# Side-chain replacements in a minibinder against a Thermodesulfobium ferredoxin-domain protein

The target was the 4Fe-4S ferredoxin iron-sulfur binding domain-containing protein from Thermodesulfobium.

Target sequence, possibly a single domain: MRLKINPKKCIGCQKCMDACKEINNSPESRIFISKNESTESFKITYCTMCGICEKVCPVKAIDRRKGVIDINPDACVGCKTCYYMCPFGAIEMISRQSTHYVKIIAQKCNLCEKNNFVAACAQACPTEAIVQAAAISTE

Starting binder sequence: GKMNVVKEILDYFKKIIKDIAKKTKNPKKEKLVTDLVDDSAEIIEDYIKEYGDYLDDEYILDILDNFAKSMFRFTKLVLGN

Backbone model:
Amino acid sequence: MRLKINPKKCIGCQKCMDACKEINNSPESRIFISKNESTESFKITYCTMCGICEKVCPVKAIDRRKGVIDINPDACVGCKTCYYMCPFGAIEMISRQSTHYVKIIAQKCNLCEKNNFVAACAQACPTEAIVQAAAISTE
Amino acid sequence: GKMNVVKEILDYFKKIIKDIAKKTKNPKKEKLVTDLVDDSAEIIEDYIKEYGDYLDDEYILDILDNFAKSMFRFTKLVLGN
């Protein structure tokens, strides 16, 4: 289910970022491509589903459901602990507009839950630099 | 090899963090910090074992640097009074 990467296959086209924005109806991608100018190589910043953020959330806004680590935006209080603790840099702090106020919350990849966990970034990658780990075997 | 260097760096930071946590003489806080540094180091080591052939050295060093910064920040937060 989780993403597997091979940055050596990345060509920097950023189709993964575009697909992530589109599927989430968001101006901000949850996967990022950057270029290391000194080596001409690419970096893929993404959530590995490791669960460190869940372990450190003081309000238990982050849990694992169906094998996916996800942040409940209604429970998040914007303390930034998970943002600072992610060793992969895969969490961003964003503004969330509510009816009467703006709230700062953490946002991360949830493996395209609303797309039945079919990762749009992996589908968009033309070189297999990003693939989704094996489809779940069905009986 | 690359994994020997990664293990040495992780072990170095684990030791430093655990030594700091032990000096607080607060068993509950010590356990919280030591469990997290052990779990985080294991997660990072396993990730680099799986993907290390696809990652350049600067990529790996960024991960290790983020780990170190995160663990010092967390330790200061838990122990910082």
């Amino acid at each position: 289910m989780r993403l597997k990467i091979n940055p050596k296959k990345c060509i920097g086209c950023q189709k993964c970022m575009d697909a992530c924005k589109e599927i989430n109806n968001s101006p901000e991608s949850r996967i990022f491509i950057s270029k290391n100018e000194s080596t001409e190589s690419f970096k893929i910043t993404y959530c590995t589903m490791c669960g460190i953020c869940e372990k450190v959330c003081p309000v238990k806004a982050i849990d694992r459901r169906k094998g996916v680590i996800d942040i409940n935006p209604d429970a998040c209080v914007g303390c930034k602990t998970c943002y600072y603790m992610c060793p992969f840099g895969a969490i961003e702090m964003i503004s969330r507009q509510s009816t009467h106020y703006v709230k700062i919350i953490a946002q991360k990849c949830n493996l395209c839950e609303k797309n039945n966990f079919v990762a749009a970034c992996a589908q968009a990658c033309p070189t297999e630099a990003i693939v989704q780990a094996a489809a779940i075997s069905t009986e | 090899g690359k994994m020997n260097v990664v293990k040495e760096i992780l072990d170095y930071f684990k030791k430093i963090i655990k030594d700091i946590a032990k000096k607080t003489k607060n068993p509950k806080k010590e356990k919280l910090v030591t469990d997290l540094v052990d779990d985080s180091a294991e997660i990072i080591e396993d990730y680099i074992k799986e993907y290390g052939d696809y990652l350049d050295d600067e990529y790996i060093l960024d991960i290790l640097d983020n780990f170190a910064k995160s663990m010092f920040r967390f330790t200061k937060l838990v122990l910082g009074n």

All structures and binding outcomes described here were predicted by computation, and none was measured in an experiment.

## Trial 1: L36H + R73W

Binder Leu36, in helix 2, rested against target Val56 and Met85, while Arg73, in binder helix 3, lay on target Tyr84. Replacing them with histidine and tryptophan was predicted to be very harmful relative to the starting design. The variant could not be placed reliably on the target, so its contacts were unknown. A polar ring may have suited the hydrophobic patch poorly, or the tryptophan may have been too bulky.

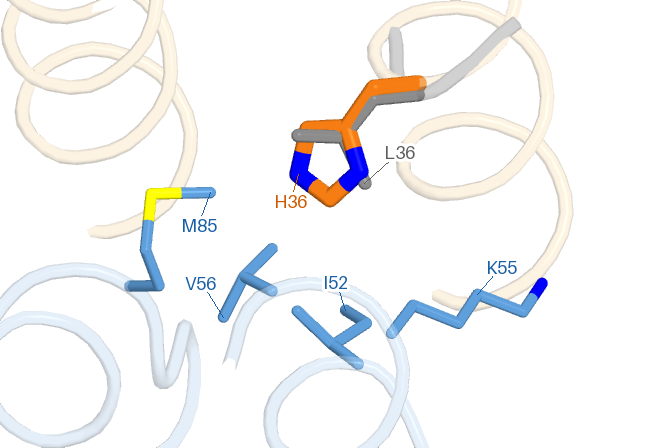
L36H near target Ile52, Lys55, Val56 and Met85, with the old side chain in gray, the new one in orange and target residues in blue. Each close-up shows one of several predicted models, with close polar atoms joined by dashes; the text follows the consensus of the predictions, so the two can differ.

## Trial 2: I43V + Y47L

Both replacements made helix 2 side chains smaller. Binder Ile43 had touched target Cys50 and Ile52, and binder Tyr47 had covered target Tyr46, Thr48 and Phe88, also hydrogen bonding to Tyr46. The pair was expected to reduce affinity sharply. No trustworthy binding arrangement emerged. Too little hydrophobic bulk was a plausible cause, although neither replacement could be singled out.

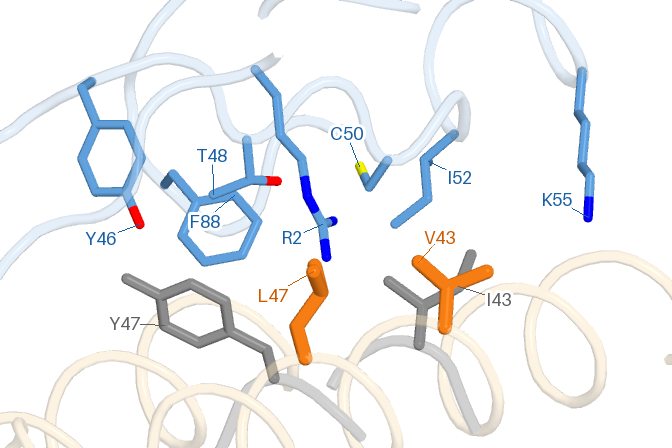
I43V + Y47L beside target Tyr46, Thr48, Cys50, Ile52 and Phe88.

## Trial 3: F74Y

This trial added a hydroxyl to binder Phe74, a helix 3 residue lying against target Val56 and Met85. The replacement was predicted to be helpful, and the variant became the current lead. Tyr74 had the same partners, so the contacts did not explain the gain. Tyrosine may have preserved the aromatic packing while offering a more polar edge to water.

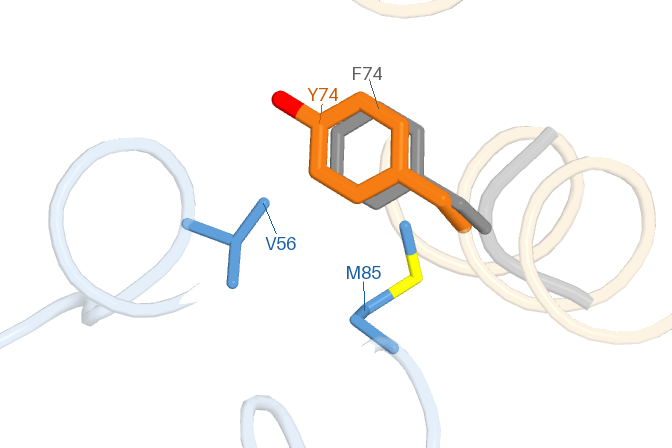
F74Y with target Val56 and Met85.

## Trial 4: Y47E

Glutamate took the place of binder Tyr47, removing the ring that met target Tyr46, Thr48 and Phe88. Compared with the current lead, this was expected to reduce affinity. Glu47 still hydrogen bonded to target Tyr46, touched Thr48 and Phe88, and added a salt bridge to target Arg2. The new charge pair apparently could not make up for the loss of a broad aromatic surface.

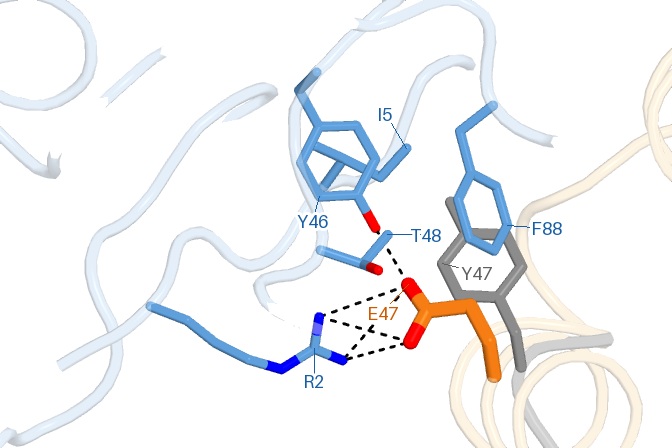
Y47E among target Arg2, Tyr46, Thr48 and Phe88.

## Trial 5: Y59D

In helix 3, binder Tyr59 leaned on target Pro7 and Lys43 and hydrogen bonded to the backbone of target Ile44. Aspartate here was predicted to be severely harmful. Asp59 made no lasting contact, and the adjacent binder loop suffered too: Leu55 left target Pro7, and Asp56 lost its hydrogen bond to target Ser41. The short side chain probably could not span the gap that tyrosine had filled.

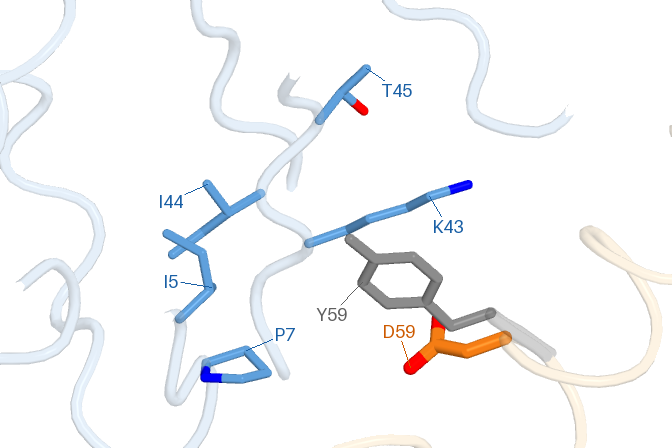
Y59D near target Pro7, Lys43 and Ile44.

## Trial 6: E50K

Binder Glu50, in helix 2, formed a salt bridge with target Arg2, and lysine reversed its charge. A large reduction in affinity was expected. Lys50 found no stable partner on the target. The likely reason was electrostatic, since a positive side chain would tend to avoid the arginine that had attracted glutamate.

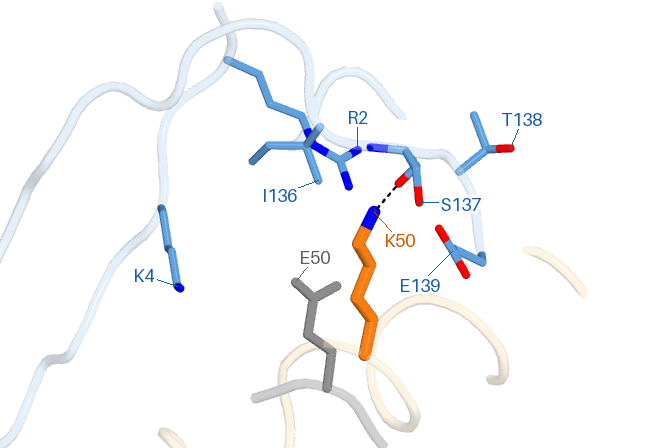
E50K with target Arg2, Lys4 and Ile136 through Glu139.

## Trial 7: Y59Q + L77S

Glutamine replaced binder Tyr59, the partner of target Pro7, Lys43 and Ile44. Farther along helix 3, serine replaced Leu77, which only grazed target Thr81. Together they were predicted to be very harmful. Gln59 merely brushed target Phe42 and Lys43, Ser77 held no persistent contact, and the binder loop again let go of target Pro7 and Ser41. The resemblance to Y59D suggested that the missing ring mattered, though L77S may have contributed.

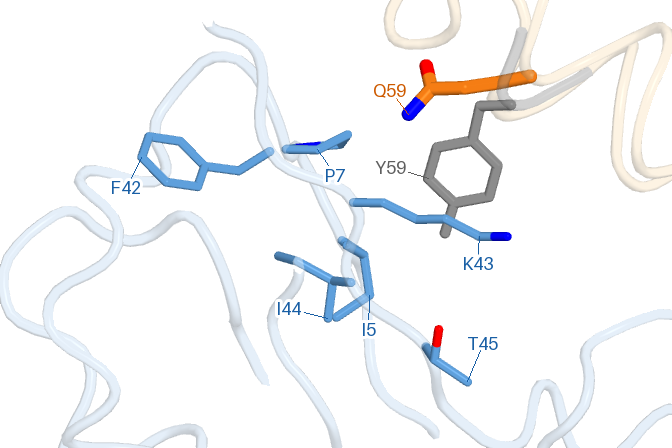
Y59Q beside target Pro7, Phe42, Lys43 and Ile44.

## Trial 8: L36I + D56S

In the current lead, binder Leu36 touched target Lys55 and Val56, and Asp56 in the binder loop hydrogen bonded to target Ser41. Changing them to isoleucine and serine was expected to reduce affinity greatly.

Ile36 retained only target Val56, and Ser56 had no steady partner. Binder Ile44 and Met71 gained contact with target Phe88 and Met85, respectively, but binder Asn66 lost its hydrogen bond to the backbone of target Pro87. Removing the loop's carboxylate could have caused the decline, but this trial did not isolate it.

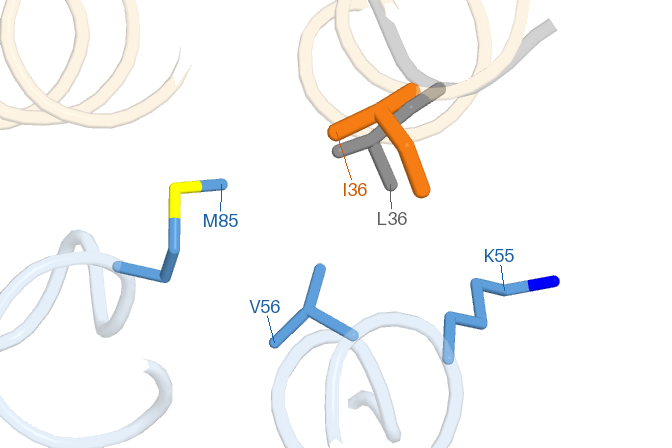
L36I with target Lys55, Val56 and Met85.

## Trial 9: M71Y

Binder Met71, in helix 3, had only a glancing contact with target Met85. Tyrosine in its place was predicted to be harmful. The ring did settle against Met85, and binder Ile43 reached target Phe88. However, binder Ile63 came away from Phe88, and binder Asn66 lost both its packing and its hydrogen bond at target Pro87. The larger side chain may have improved its own fit by displacing the rest of the helix.

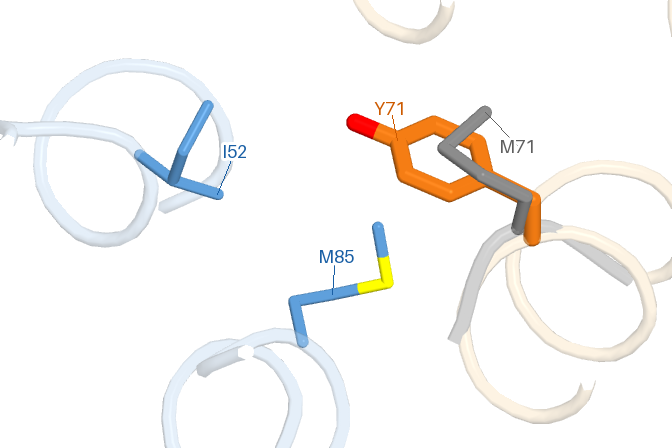
M71Y near target Ile52 and Met85.

## Trial 10: D62E

Binder Asp62, in helix 3, made a salt bridge with target Lys43. Glutamate kept the charge and lengthened the side chain by one methylene group. This was expected to enhance affinity, and D62E joined F74Y in the current lead.

Glu62 maintained the salt bridge. Meanwhile, binder Tyr51 left target Lys4, binder Leu55 left target Pro7, and binder Tyr59 gave up its hydrogen bond to the backbone of target Ile44. The extra reach may have allowed a more relaxed charge pair, but the contacts alone did not account for the improvement.

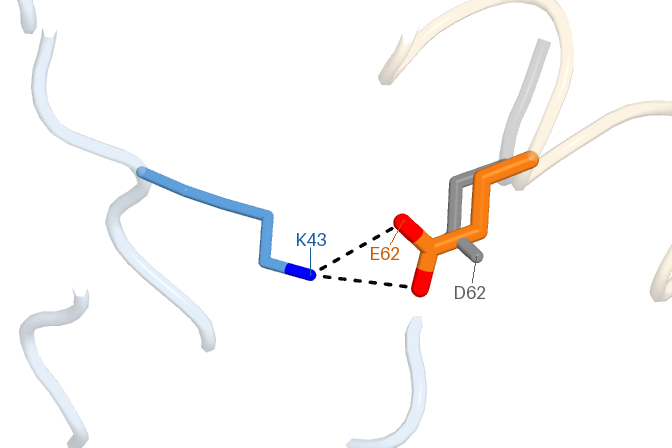
D62E with target Lys43.

## Trial 11: L36I + Y47E

This trial combined isoleucine for binder Leu36, which lay on target Lys55 and Val56, with glutamate for binder Tyr47, which met target Tyr46, Thr48 and Phe88. The combination was predicted to be highly harmful.

Ile36 kept leucine's partners. Glu47 formed a salt bridge with target Arg2 and touched target Cys50 and Phe88. Binder Tyr51 moved from target Ile5 to Arg2, and binder Asp56 lost its hydrogen bonds to target Thr39 and Ser41. Because Y47E had been unfavorable alone, loss of the ring was the likelier cause.

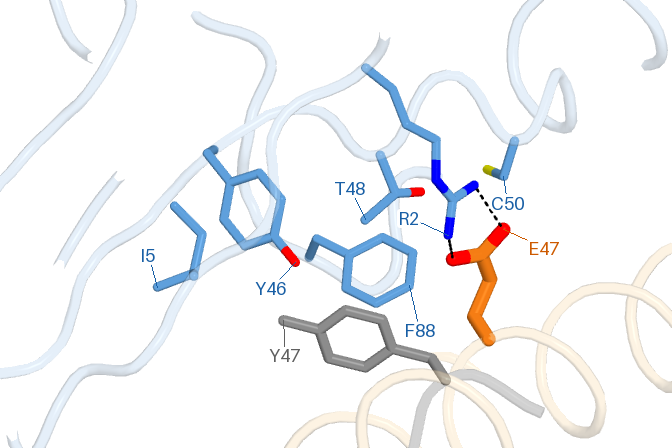
Y47E beside target Arg2, Tyr46, Thr48, Cys50 and Phe88.

## Trial 12: Y51N + N66E

Binder Tyr51, in helix 2, rested on target Ile5, while Asn66, in binder helix 3, touched target Pro87 and hydrogen bonded to its backbone. With asparagine and glutamate in their respective places, affinity was expected to fall steeply.

Asn51 scarcely reached target Lys4, and Glu66 stayed against Pro87 without the hydrogen bond. Packing shifted around target Pro7 and Phe88, and binder Asp56 lost its bond to target Thr39. Either replacement could have been responsible: one removed an aromatic surface, and the other left no side-chain donor for a backbone carbonyl.

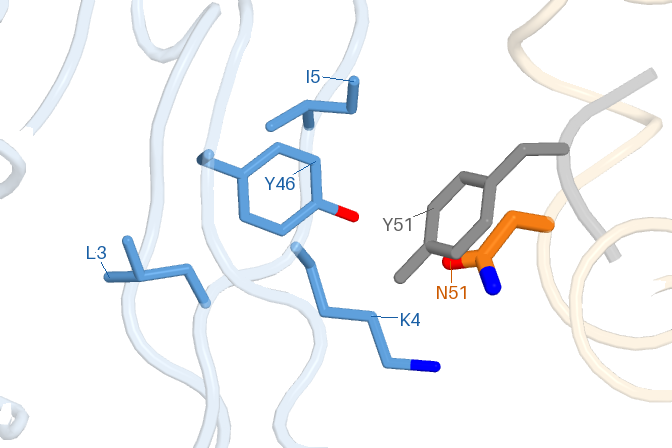
Y51N near target Leu3, Lys4, Ile5 and Tyr46.

## Trial 13: S70Y

Binder Ser70, in helix 3, sat against target Met85 and hydrogen bonded to the backbone of target Tyr84. Its replacement by tyrosine was predicted to be very harmful. Tyr70 touched both residues but lacked the hydrogen bond. Binder Asn66 also separated from target Pro87, and binder Asp39 stopped packing against target Lys55. As with M71Y, a bulky ring probably kept this stretch of helix from approaching closely.

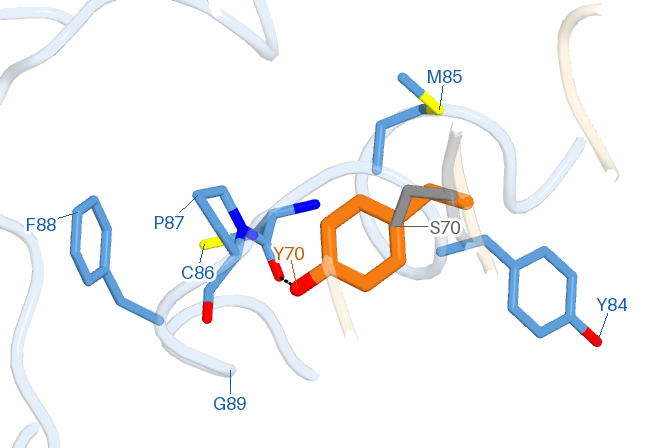
S70Y alongside target Tyr84 through Gly89.

## Trial 14: D56Q

In the current lead, binder Asp56 hydrogen bonded from the loop to target Asn36, Thr39 and Ser41. Substituting the longer, neutral glutamine was expected to reduce affinity substantially. Gln56 touched Ser41 but made none of those bonds, while binder Tyr51 regained contact with target Lys4. This polar site seemed to need a compact carboxylate, which would also fit the earlier loss of contact with serine.

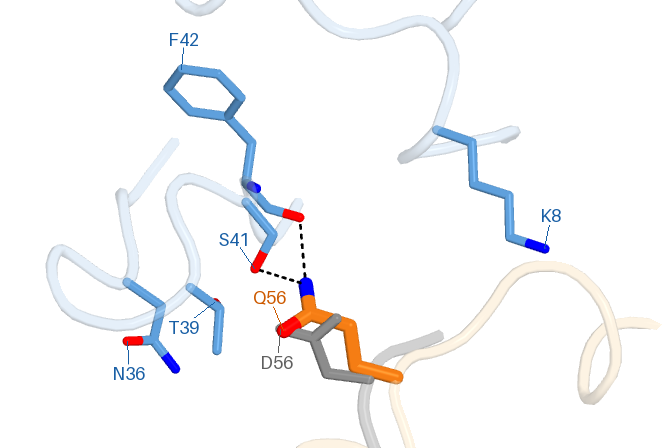
D56Q among target Asn36, Thr39 and Ser41.

## Trial 15: L36I + I43V

In helix 2, isoleucine replaced binder Leu36, next to target Lys55 and Val56, and valine replaced binder Ile43, next to target Cys50 and Ile52. The pair was predicted to be helpful, and both replacements were carried into the current lead.

Each kept its partners, and Val43 also reached target Phe88. New hydrogen bonds joined binder Tyr51 to target Tyr46 and binder Asn66 to the backbone of target Cys86, while binder Tyr54 met target Lys8. In exchange, binder Tyr47 lost its bond to Tyr46, and binder Asp39 and Ile63 lost packing against target Lys55 and Phe88, respectively.

Small changes in hydrophobic shape may have let the helices seat better. Neither replacement was tested alone, and both had appeared in unfavorable pairs, so their companions probably mattered.

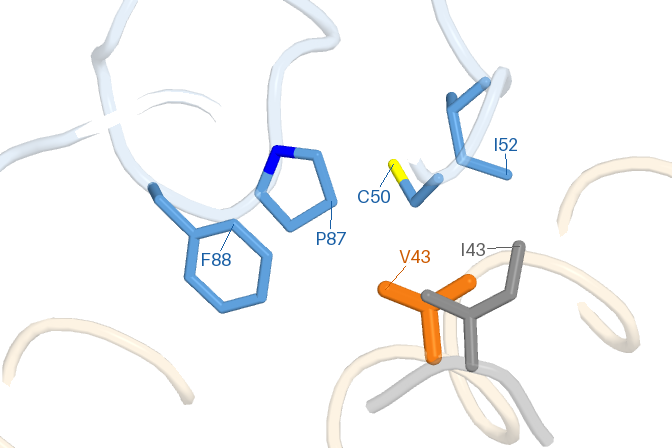
I43V with target Cys50, Ile52, Pro87 and Phe88.

## Trial 16: I36D + N66V

Binder Ile36 lay against target Lys55 and Val56, and binder Asn66 hydrogen bonded to the backbone of target Cys86 and Pro87. Exchanging them for aspartate and valine was expected to reduce affinity drastically. The modelled complex was too uncertain to assign contacts. Placing a charge beside Val56 and removing a hydrogen-bonding amide were both plausible costs.

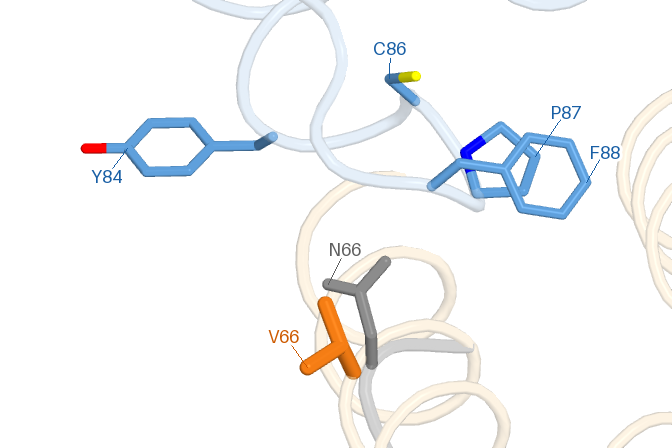
N66V, with the variant overlaid on the earlier design's pose, near target Tyr84, Cys86, Pro87 and Phe88.

## Trial 17: V43A + Y47L

Alanine replaced binder Val43, which touched target Cys50, Ile52 and Phe88, and leucine replaced binder Tyr47, which touched target Thr48 and Phe88. The predicted effect was strongly harmful.

Ala43 no longer reached Ile52, nor Leu47 Thr48. Binder Tyr51, Asp56 and Tyr74 lost their respective contacts with target Tyr46, Thr39 and Thr81. Binder Ile44 and Ile63 closed onto target Phe88, and the backbone of binder Asp53 bonded to target Lys8, but the smaller side chains probably left the patch underfilled.

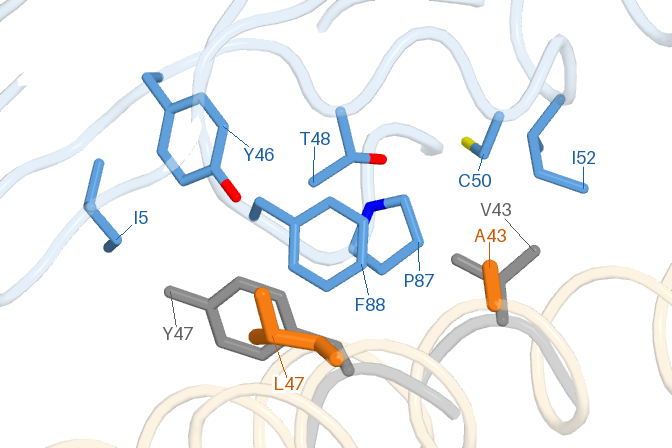
V43A + Y47L beside target Thr48, Cys50, Ile52 and Phe88.

## Trial 18: E62R

Arginine replaced binder Glu62, the salt-bridge partner of target Lys43. This was expected to reduce affinity by a wide margin. Arg62 put a positive charge close to the lysine. Binder Ser70 regained its bond to the backbone of target Tyr84, while binder Asp56 lost its bond to target Thr39. Repulsion was the likely explanation, since both acidic residues tried here had paired with Lys43.

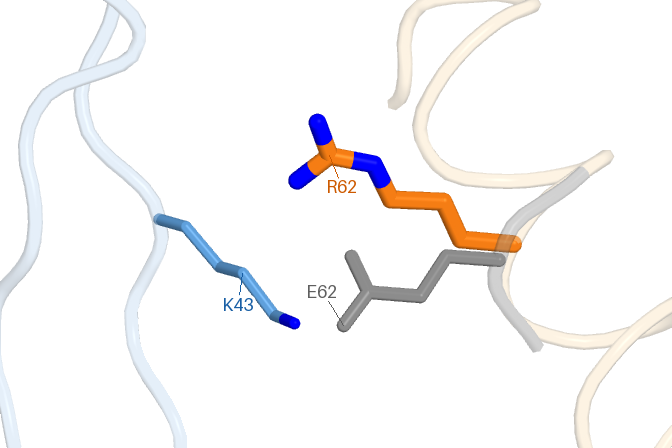
E62R with target Lys43.

## Final design: L36I + I43V + D62E + F74Y

The best design overall came from trial 15. Its four conservative replacements together were expected to enhance affinity greatly over the starting design, and its interface was predicted with confidence.

Final binder sequence: GKMNVVKEILDYFKKIIKDIAKKTKNPKKEKLVTDIVDDSAEVIEDYIKEYGDYLDDEYILEILDNFAKSMFRYTKLVLGN

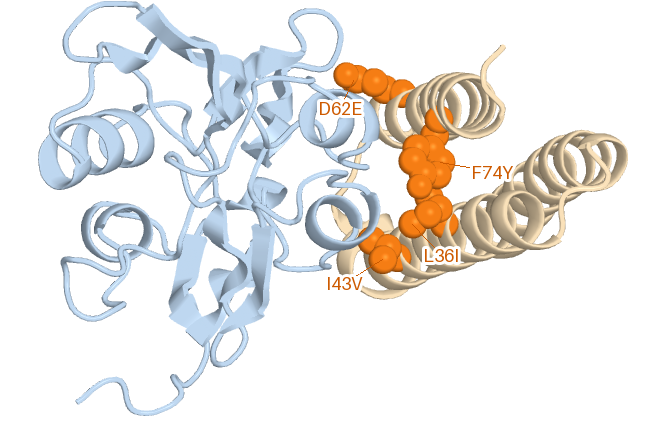
The whole final complex, with the target in pale blue, the binder in pale orange and the side chains of L36I + I43V + D62E + F74Y as orange spheres.

## What the predictions favored for this target

Along binder helix 2, the predictions favored branched hydrophobic side chains, with Ile36 on target Lys55 and Val56 together with Val43 on target Cys50, Ile52 and Phe88. Tyrosine was preferred at binder position 47, over target Thr48 and Phe88, at 59, against target Lys43, and at 74, against target Val56, Thr81 and Met85. Support for binder Tyr51 came only from a paired replacement.

The favored polar contacts used acidic binder residues: Glu50 for target Arg2, Glu62 for target Lys43, and the shorter Asp56 for target Asn36, Thr39 and Ser41. Binder Asn66 supplied hydrogen bonds to the target backbone at Cys86 and Pro87. It was never replaced alone, but several unfavorable variants lost its bond to Pro87.

The predictions argued against positive charges at binder positions 50 and 62, removal of the rings at 47 and 59, neutral replacements at 56, and bulky rings at 70 and 71. Paired trials also cast doubt on polar residues at 36. An added contact was not enough when it came at the expense of aromatic packing or nearby backbone hydrogen bonds.